Sixteen substitution designs on a CYTH domain minibinder

The target is a CYTH domain-containing protein from Actinomycetes, and the binder is an 85-residue minibinder made of helices. Structures and outcomes alike are computed here, each outcome being a prediction drawn from a modelled interface, and nothing is measured.

Target sequence: MVSKCEVLLRDWLVDEGGARVDIDYQAIHRAGRVKVWLMRGEERKSVHLPREVSFAMDDIRDTQVDPHRGAWLYSHFWMEAAEGVLHQDADWMREPVISASPIVGADAVVELEYYPRDPEWIPEWMAAKIAEYHEEEARESQKADTEAAQAEGNGADEPSSGRGGRSAIE

Starting binder sequence: NRRRRRWRFRLLRRRFLRFLLDIGREDDDFEYQFQKFVRAFREFLEEALPEVENPDEREVIEEEIEILESDPDIVYDFLERIFVR

A model of the two together, with the target as the first chain:
């Protein structure tokens, strides 16, 4: 996987006429964000990678899962055209920025379901997200109990008629 | 189990809605993000398929997986129906 991504990135860098590329890759579970800067001469420009290169980087993450640390959440990749070698500096502890909205508790829970971590590799921000998940589940459980009690007390319940769209998936 | 699948589906819905918001507000690689989501949803359906015992439900999931192989416009319309309503 690393060698496939290296070849693809090298070929792309040559085709672009670039001297260097820098890539910030942030990920959690199956969500991710790739930011790319291409140095051409003295100009540094924000660009997009070809999709096949970006997917090859996704595959690198899956091959680098550590049985104690899980999967890294951030990597800085870079290549200098004169060298043609893919370099990587991975971080298992950083909170990833995937979109304008912060990641949620569910993201952290699913990440750990796929890529378990020993407790010392669970940073405070991740533990906080997991706590948010438990709080959200508790609120949803309590809301469901309250709605069931109100429906039972009021005697006006038509739950079977309003659920059509969801049954196709469950 | 069914609770875990339902919860995982809600997470995917949240991610799809975020994807839609990011298109309108941030300059991002739309094509990459779209295909990344499609791969994640296909993975979810494939993981769910052997756990579903009802043959009618299994057939629906198999059809959904096939739709995800279609042209991007067809897939996008399908995902919008599934996750946005």

In the starting model, two binder helices do most of the work. Helix 1 lies along a target helix: W7 and L11 pack against the target's A106 and V110, R8 hydrogen-bonds to Y114, and R15 pairs with D107 while also hydrogen-bonding to H29. Helix 2 covers a target strand and a second helix. There Y32 sits against V34, S54 and F55 and hydrogen-bonds to D58, K36 pairs with D58, and E43 pairs with R30. In the loop between the two helices, the binder's E26 and D28 both pair with the target's R33. This design is the first parent.

With E64Y, on helix 3, the predicted association of the binder with the target seems to improve. In the parent, E64 only grazes the target's A168. Y64 lies against R166 and I169 instead, and nearby R2, R5 and R6 gain hydrogen bonds to the backbone of S167, A168 and E170. K36 loses its contact with G32. An aromatic ring probably suits this partly greasy patch better than a charged carboxylate does. E64Y is carried forward as the new parent.

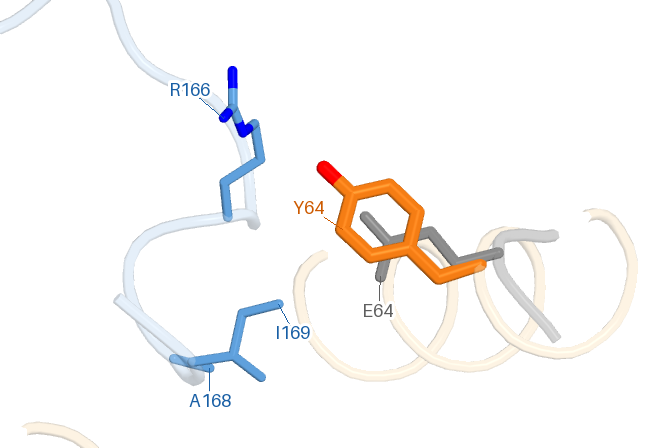
E64Y, with the old side chain in gray, the new one in orange and the target's R166, A168 and I169 in blue. In every panel, a dashed line is a polar contact in that particular model; the description keeps to bonds found in a majority of the models.

Where R8E and R15Y are made together on helix 1, the binder's predicted affinity slips, and by a large margin. E8 keeps the hydrogen bond to the target's Y114 but leaves V110. Y15 keeps A31 and gives up both H29 and the salt bridge with D107. The whole pose shifts, and the new hydrogen bonds from R2, R5 and R6 disappear. Both substitutions remove positive charge facing an acidic stretch of the target, which may be the trouble, though the pair cannot be separated here. The parent stays.

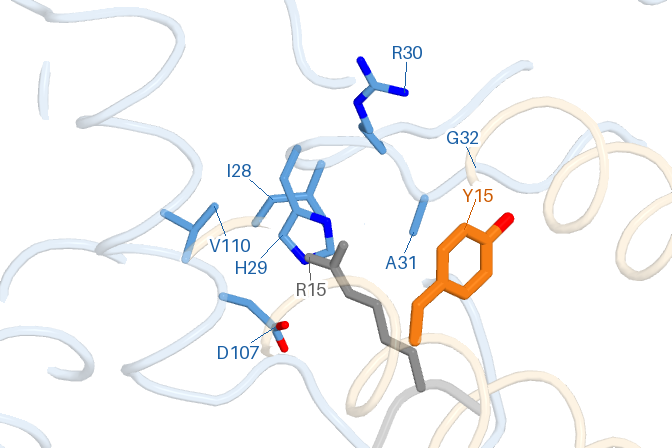
R15Y, with the target's H29, A31, D107 and V110 among the residues drawn.

If R5H and E43Q go ahead, the parent is predicted to remain the better binder of the target. H5 finds no lasting contact, where R5 hydrogen-bonds to the backbone of A168. Q43 still reaches the target's R30, but through a hydrogen bond in place of a salt bridge. R2 and R6 lose their backbone hydrogen bonds too, while R8 gains a salt bridge with E113 and E47 gains one with R30. The shorter reach of histidine may matter, but the two changes share the result. The parent stays.

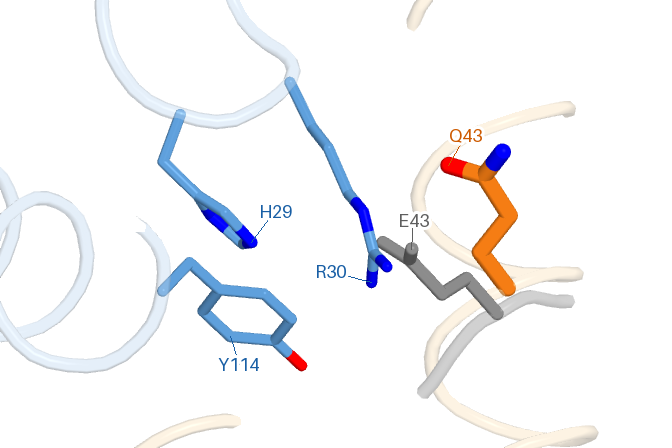
E43Q, with the target's H29, R30 and Y114.

Per the modelling, D22E with D28P appears to boost binding. D22, near the end of helix 1, just brushes the target's S99, whereas E22 settles against S99 and hydrogen-bonds to the backbone of A100. In the loop, D28 gives up its salt bridge with R33, and P28 rests on H48, to which neighbouring D29 now hydrogen-bonds. R10 loses a salt bridge with E137. Glutamate's longer side chain plausibly explains the new reach at 22, but the gain belongs to the pair. This design becomes the parent.

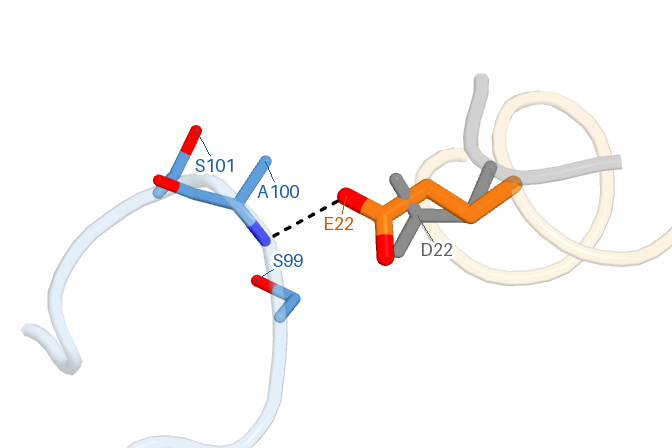
D22E, with the target's S99, A100 and S101.

The R4K substitution, on helix 1, spares predicted affinity for the target. R4 forms a salt bridge with the target's E113, and K4 forms the same one. Both side chains are long and positively charged, which is probably all this position needs. With no gain to carry forward, the parent stays.

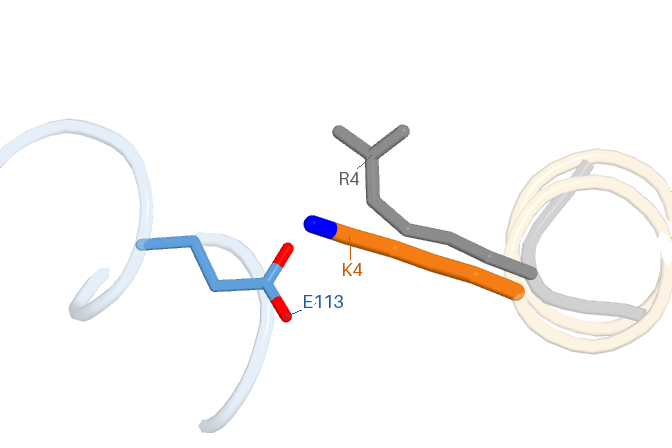
R4K, with the target's E113.

With F9W on helix 1 and Y64H on helix 3, the predicted association seems to hold. W9 keeps both of F9's contacts, I169 and E170 at the target's C-terminal end. H64 touches I169 only lightly, where Y64 packs against it, and L45 drops its own contact with I169. One large aromatic replacing another likely accounts for the steadiness at 9, and any small cost at 64 does not show. The parent stays.

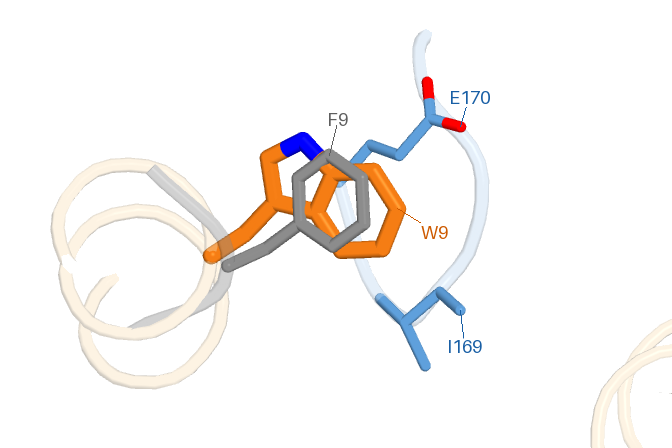
F9W, with the target's I169 and E170.

Where R8E is made alone, the binder's predicted affinity slips badly. In the current parent, R8 touches the target's V110, hydrogen-bonds to Y114 and forms a salt bridge with E113. E8 keeps the first two and loses the third. R5 also loses its hydrogen bond to the backbone of A168, and R15 trades its hold on the H29 side chain for a hydrogen bond to that residue's backbone. The likely reason is charge: an acid now faces an acid. This design shows that R8E is costly without any help from a second substitution. The parent stays.

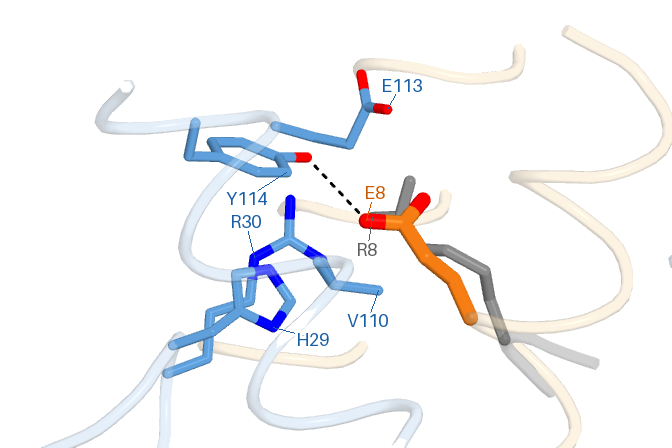
R8E, with the target's V110, E113 and Y114 among the residues drawn.

If E22A goes ahead, the parent is predicted to be much the better binder of the target. E22 packs on S99 and hydrogen-bonds to the backbone of A100; A22 has no lasting contact at all. F19, one turn earlier, picks up S99 but does not make up the difference. Alanine is small and cannot hydrogen-bond through its side chain, which fits the loss. The parent stays.

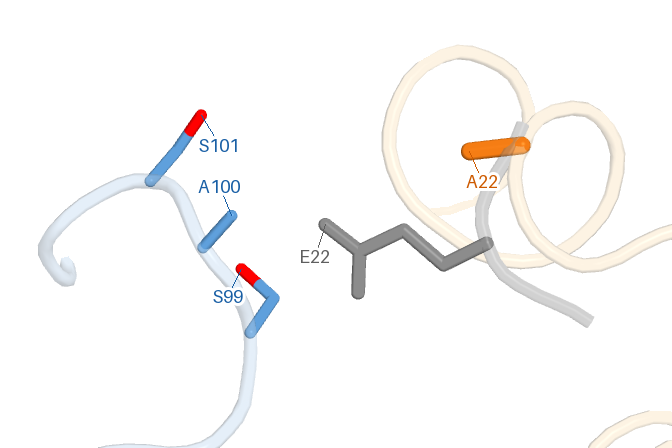
E22A, with the target's S99, A100 and S101.

Per the modelling, F44L, on helix 2, appears to compromise binding, plainly though not drastically. F44 packs on the target's I169, and L44 does not hold that contact. F41 moves onto I169 in its place. The smaller leucine, without a ring, probably fills the space less well. The parent stays.

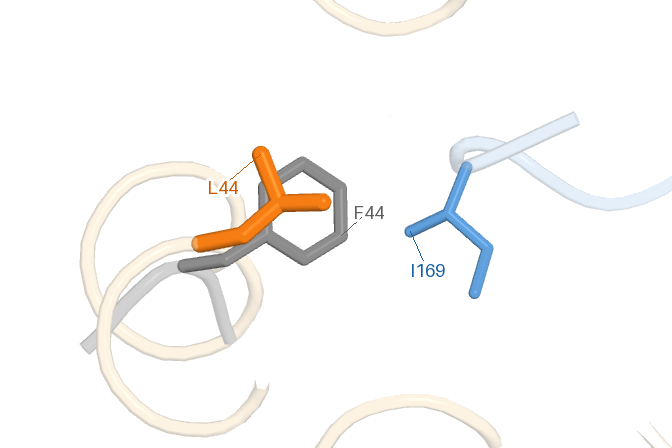
F44L, with the target's I169.

R15L together with E43S strongly compromises predicted affinity for the target. L15 keeps A31 but loses the target's H29 and the salt bridge with D107. S43 hardly meets R30, where E43 forms a salt bridge. Around them, Y32 leaves V34 and E47 loses its hydrogen bond to Y114. Two charged pairs vanish at once, a plausible cause, but the design cannot say which matters more. The parent stays.

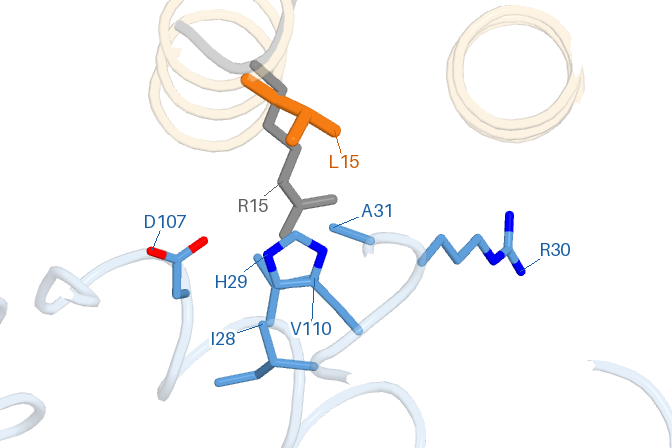
R15L, with the target's H29, A31, D107 and V110 among the residues drawn.

With L11F on helix 1 and Q33S on helix 2, the predicted association seems to deteriorate sharply. F11 keeps A106, D107 and V110 on the target and adds H29, so its own contacts do not explain the fall. Q33 hydrogen-bonds to the backbone of G32, and the shorter S33 makes no lasting contact. R15 also loses H29, and R14 loses V104. The bulkier ring may be disturbing its neighbours, but the blame stays shared. The parent stays.

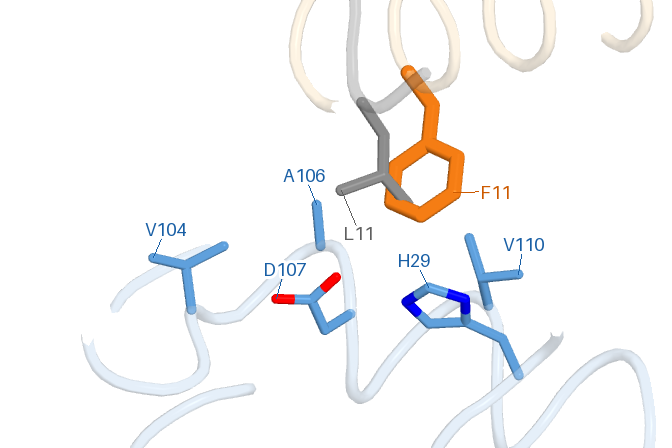
L11F, with the target's H29, V104, A106, D107 and V110.

Where L11I and E31K are made, the binder's predicted affinity slips a long way. The model does not settle on a trustworthy placement, so there are no new contacts to compare. In the parent, L11 packs on the target's A106, D107 and V110, and E31 forms a salt bridge with R51. A lysine at 31 would put positive charge against positive charge, a likely problem, but L11I could contribute as well. The parent stays.

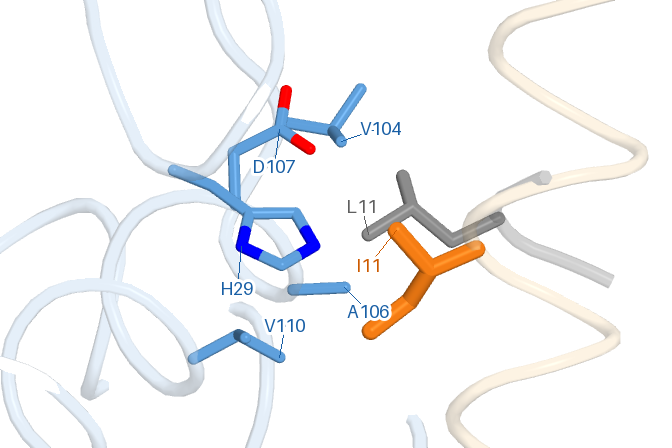
L11I, with the target's H29, V104, A106, D107 and V110.

If R15M and E43D go ahead, the parent is again predicted to be far the better binder. M15 touches the target's H29 and R30 but cannot pair with D107; R18 takes over that salt bridge. D43 still pairs with R30 and loses Y114. E22 lets go of S99 and A100, and E47 loses its hydrogen bond to Y114. Losing the charge at 15 is a reasonable suspect, though the substitutions come together. The parent stays.

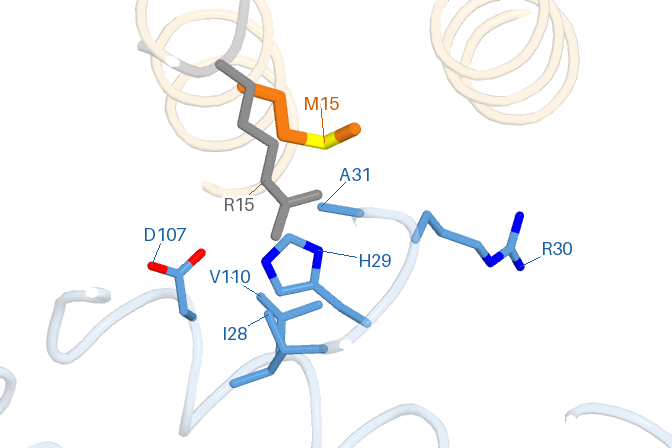
R15M, with the target's H29, R30, A31 and D107 among the residues drawn.

Per the modelling, W7R with R14Y, both on helix 1, appears to boost binding. W7 in this parent rests only on the target's Y133. R7 touches V109, V110 and Y133 and adds a salt bridge with E113. Y14 keeps R14's contact with V104. R15 gives up H29 and A31 and finds I98, while L11 gains H29. Positive charge near E113 is a sensible explanation at 7, but the gain is not isolated to either substitution. This design becomes the parent.

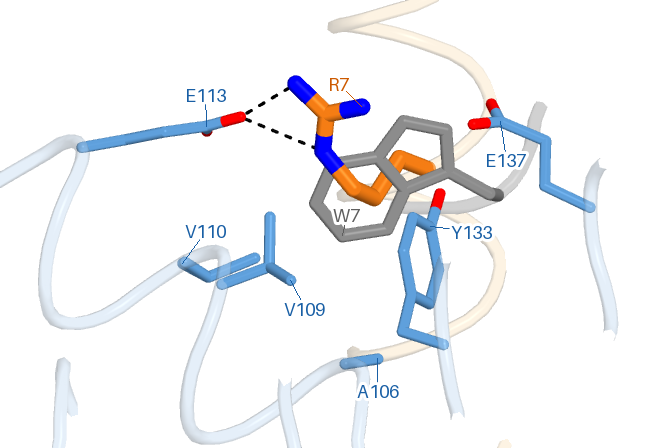
W7R, with the target's V109, V110, E113 and Y133 among the residues drawn.

The R8G substitution compromises predicted affinity for the target, by a plain margin. R8 forms a salt bridge with E113 and packs on Y114, while G8 has no side chain to do either. R7 also loses V110, and R15 loses I98. The missing positive charge is the simplest reading, in keeping with R8E. The parent stays.

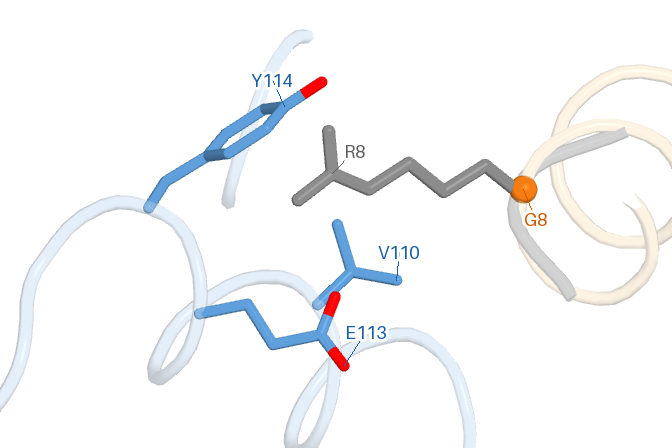
R8G, with the target's V110, E113 and Y114.

With Y64F, the predicted association seems to hold. That is not what the contacts suggest: F64 loses Y64's hold on the target's R166 and I169, F44 and L45 leave I169, and R5 loses its hydrogen bond to the backbone of A168. Nothing in the model explains why the design keeps its level. The parent stays.

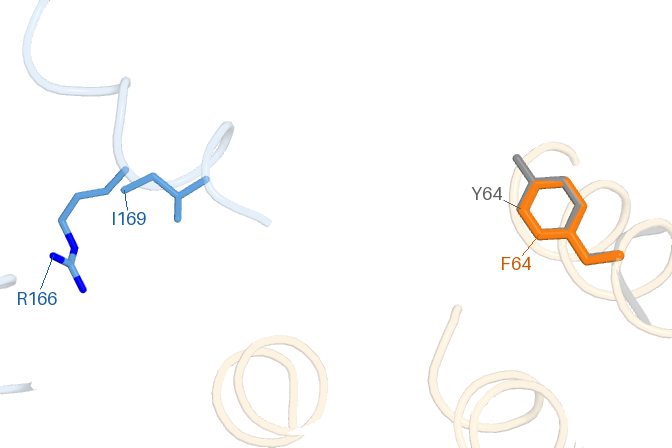
Y64F, with the target's R166 and I169.

The best design overall is therefore the one that carries E64Y, D22E, D28P, W7R and R14Y, and it is predicted to be far better than the starting binder.

Final binder sequence: NRRRRRRRFRLLRYRFLRFLLEIGREDPDFEYQFQKFVRAFREFLEEALPEVENPDEREVIEEYIEILESDPDIVYDFLERIFVR

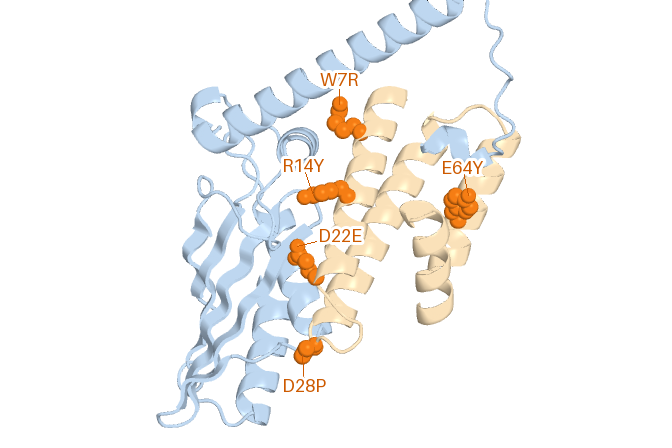
The whole final complex, with the target in pale blue, the binder in pale orange and the side chains that differ from the start as orange spheres.

What the predictions favor for this target is a first helix rich in positive charge, set against the target's acidic helix. Position 8 has the clearest case: arginine pairs with E113, and both glutamate and glycine cost affinity in the model when tried alone. Position 4 accepts arginine or lysine. Position 7 appears to suit arginine, though that rests on a paired change. Arginine at 15 looks worth keeping beside D107, since tyrosine, leucine and methionine all accompany large losses, but each came with a second substitution.

Near the end of that helix, position 22 wants a side chain that can reach S99 and the backbone of A100. Glutamate does this, and alanine is strongly disfavored. Leucine at 11 is the safe choice against A106 and V110, with the caution that phenylalanine and isoleucine were tried only in company.

On helix 2, phenylalanine at 44 is preferred over leucine against I169. An acid at 43 is sensible opposite R30, and so are glutamine at 33 and glutamate at 31, but none of these has been tested alone. Y32 and K36, which meet D58, were never varied, so their importance is inferred from contacts only.

At the target's C-terminal end, position 64 favors tyrosine over glutamate. Phenylalanine does as well, and histidine held up alongside F9W, so an aromatic ring seems to matter more there than any exact contact. The main things to avoid are acids facing E113 and short side chains where a long one makes the reach.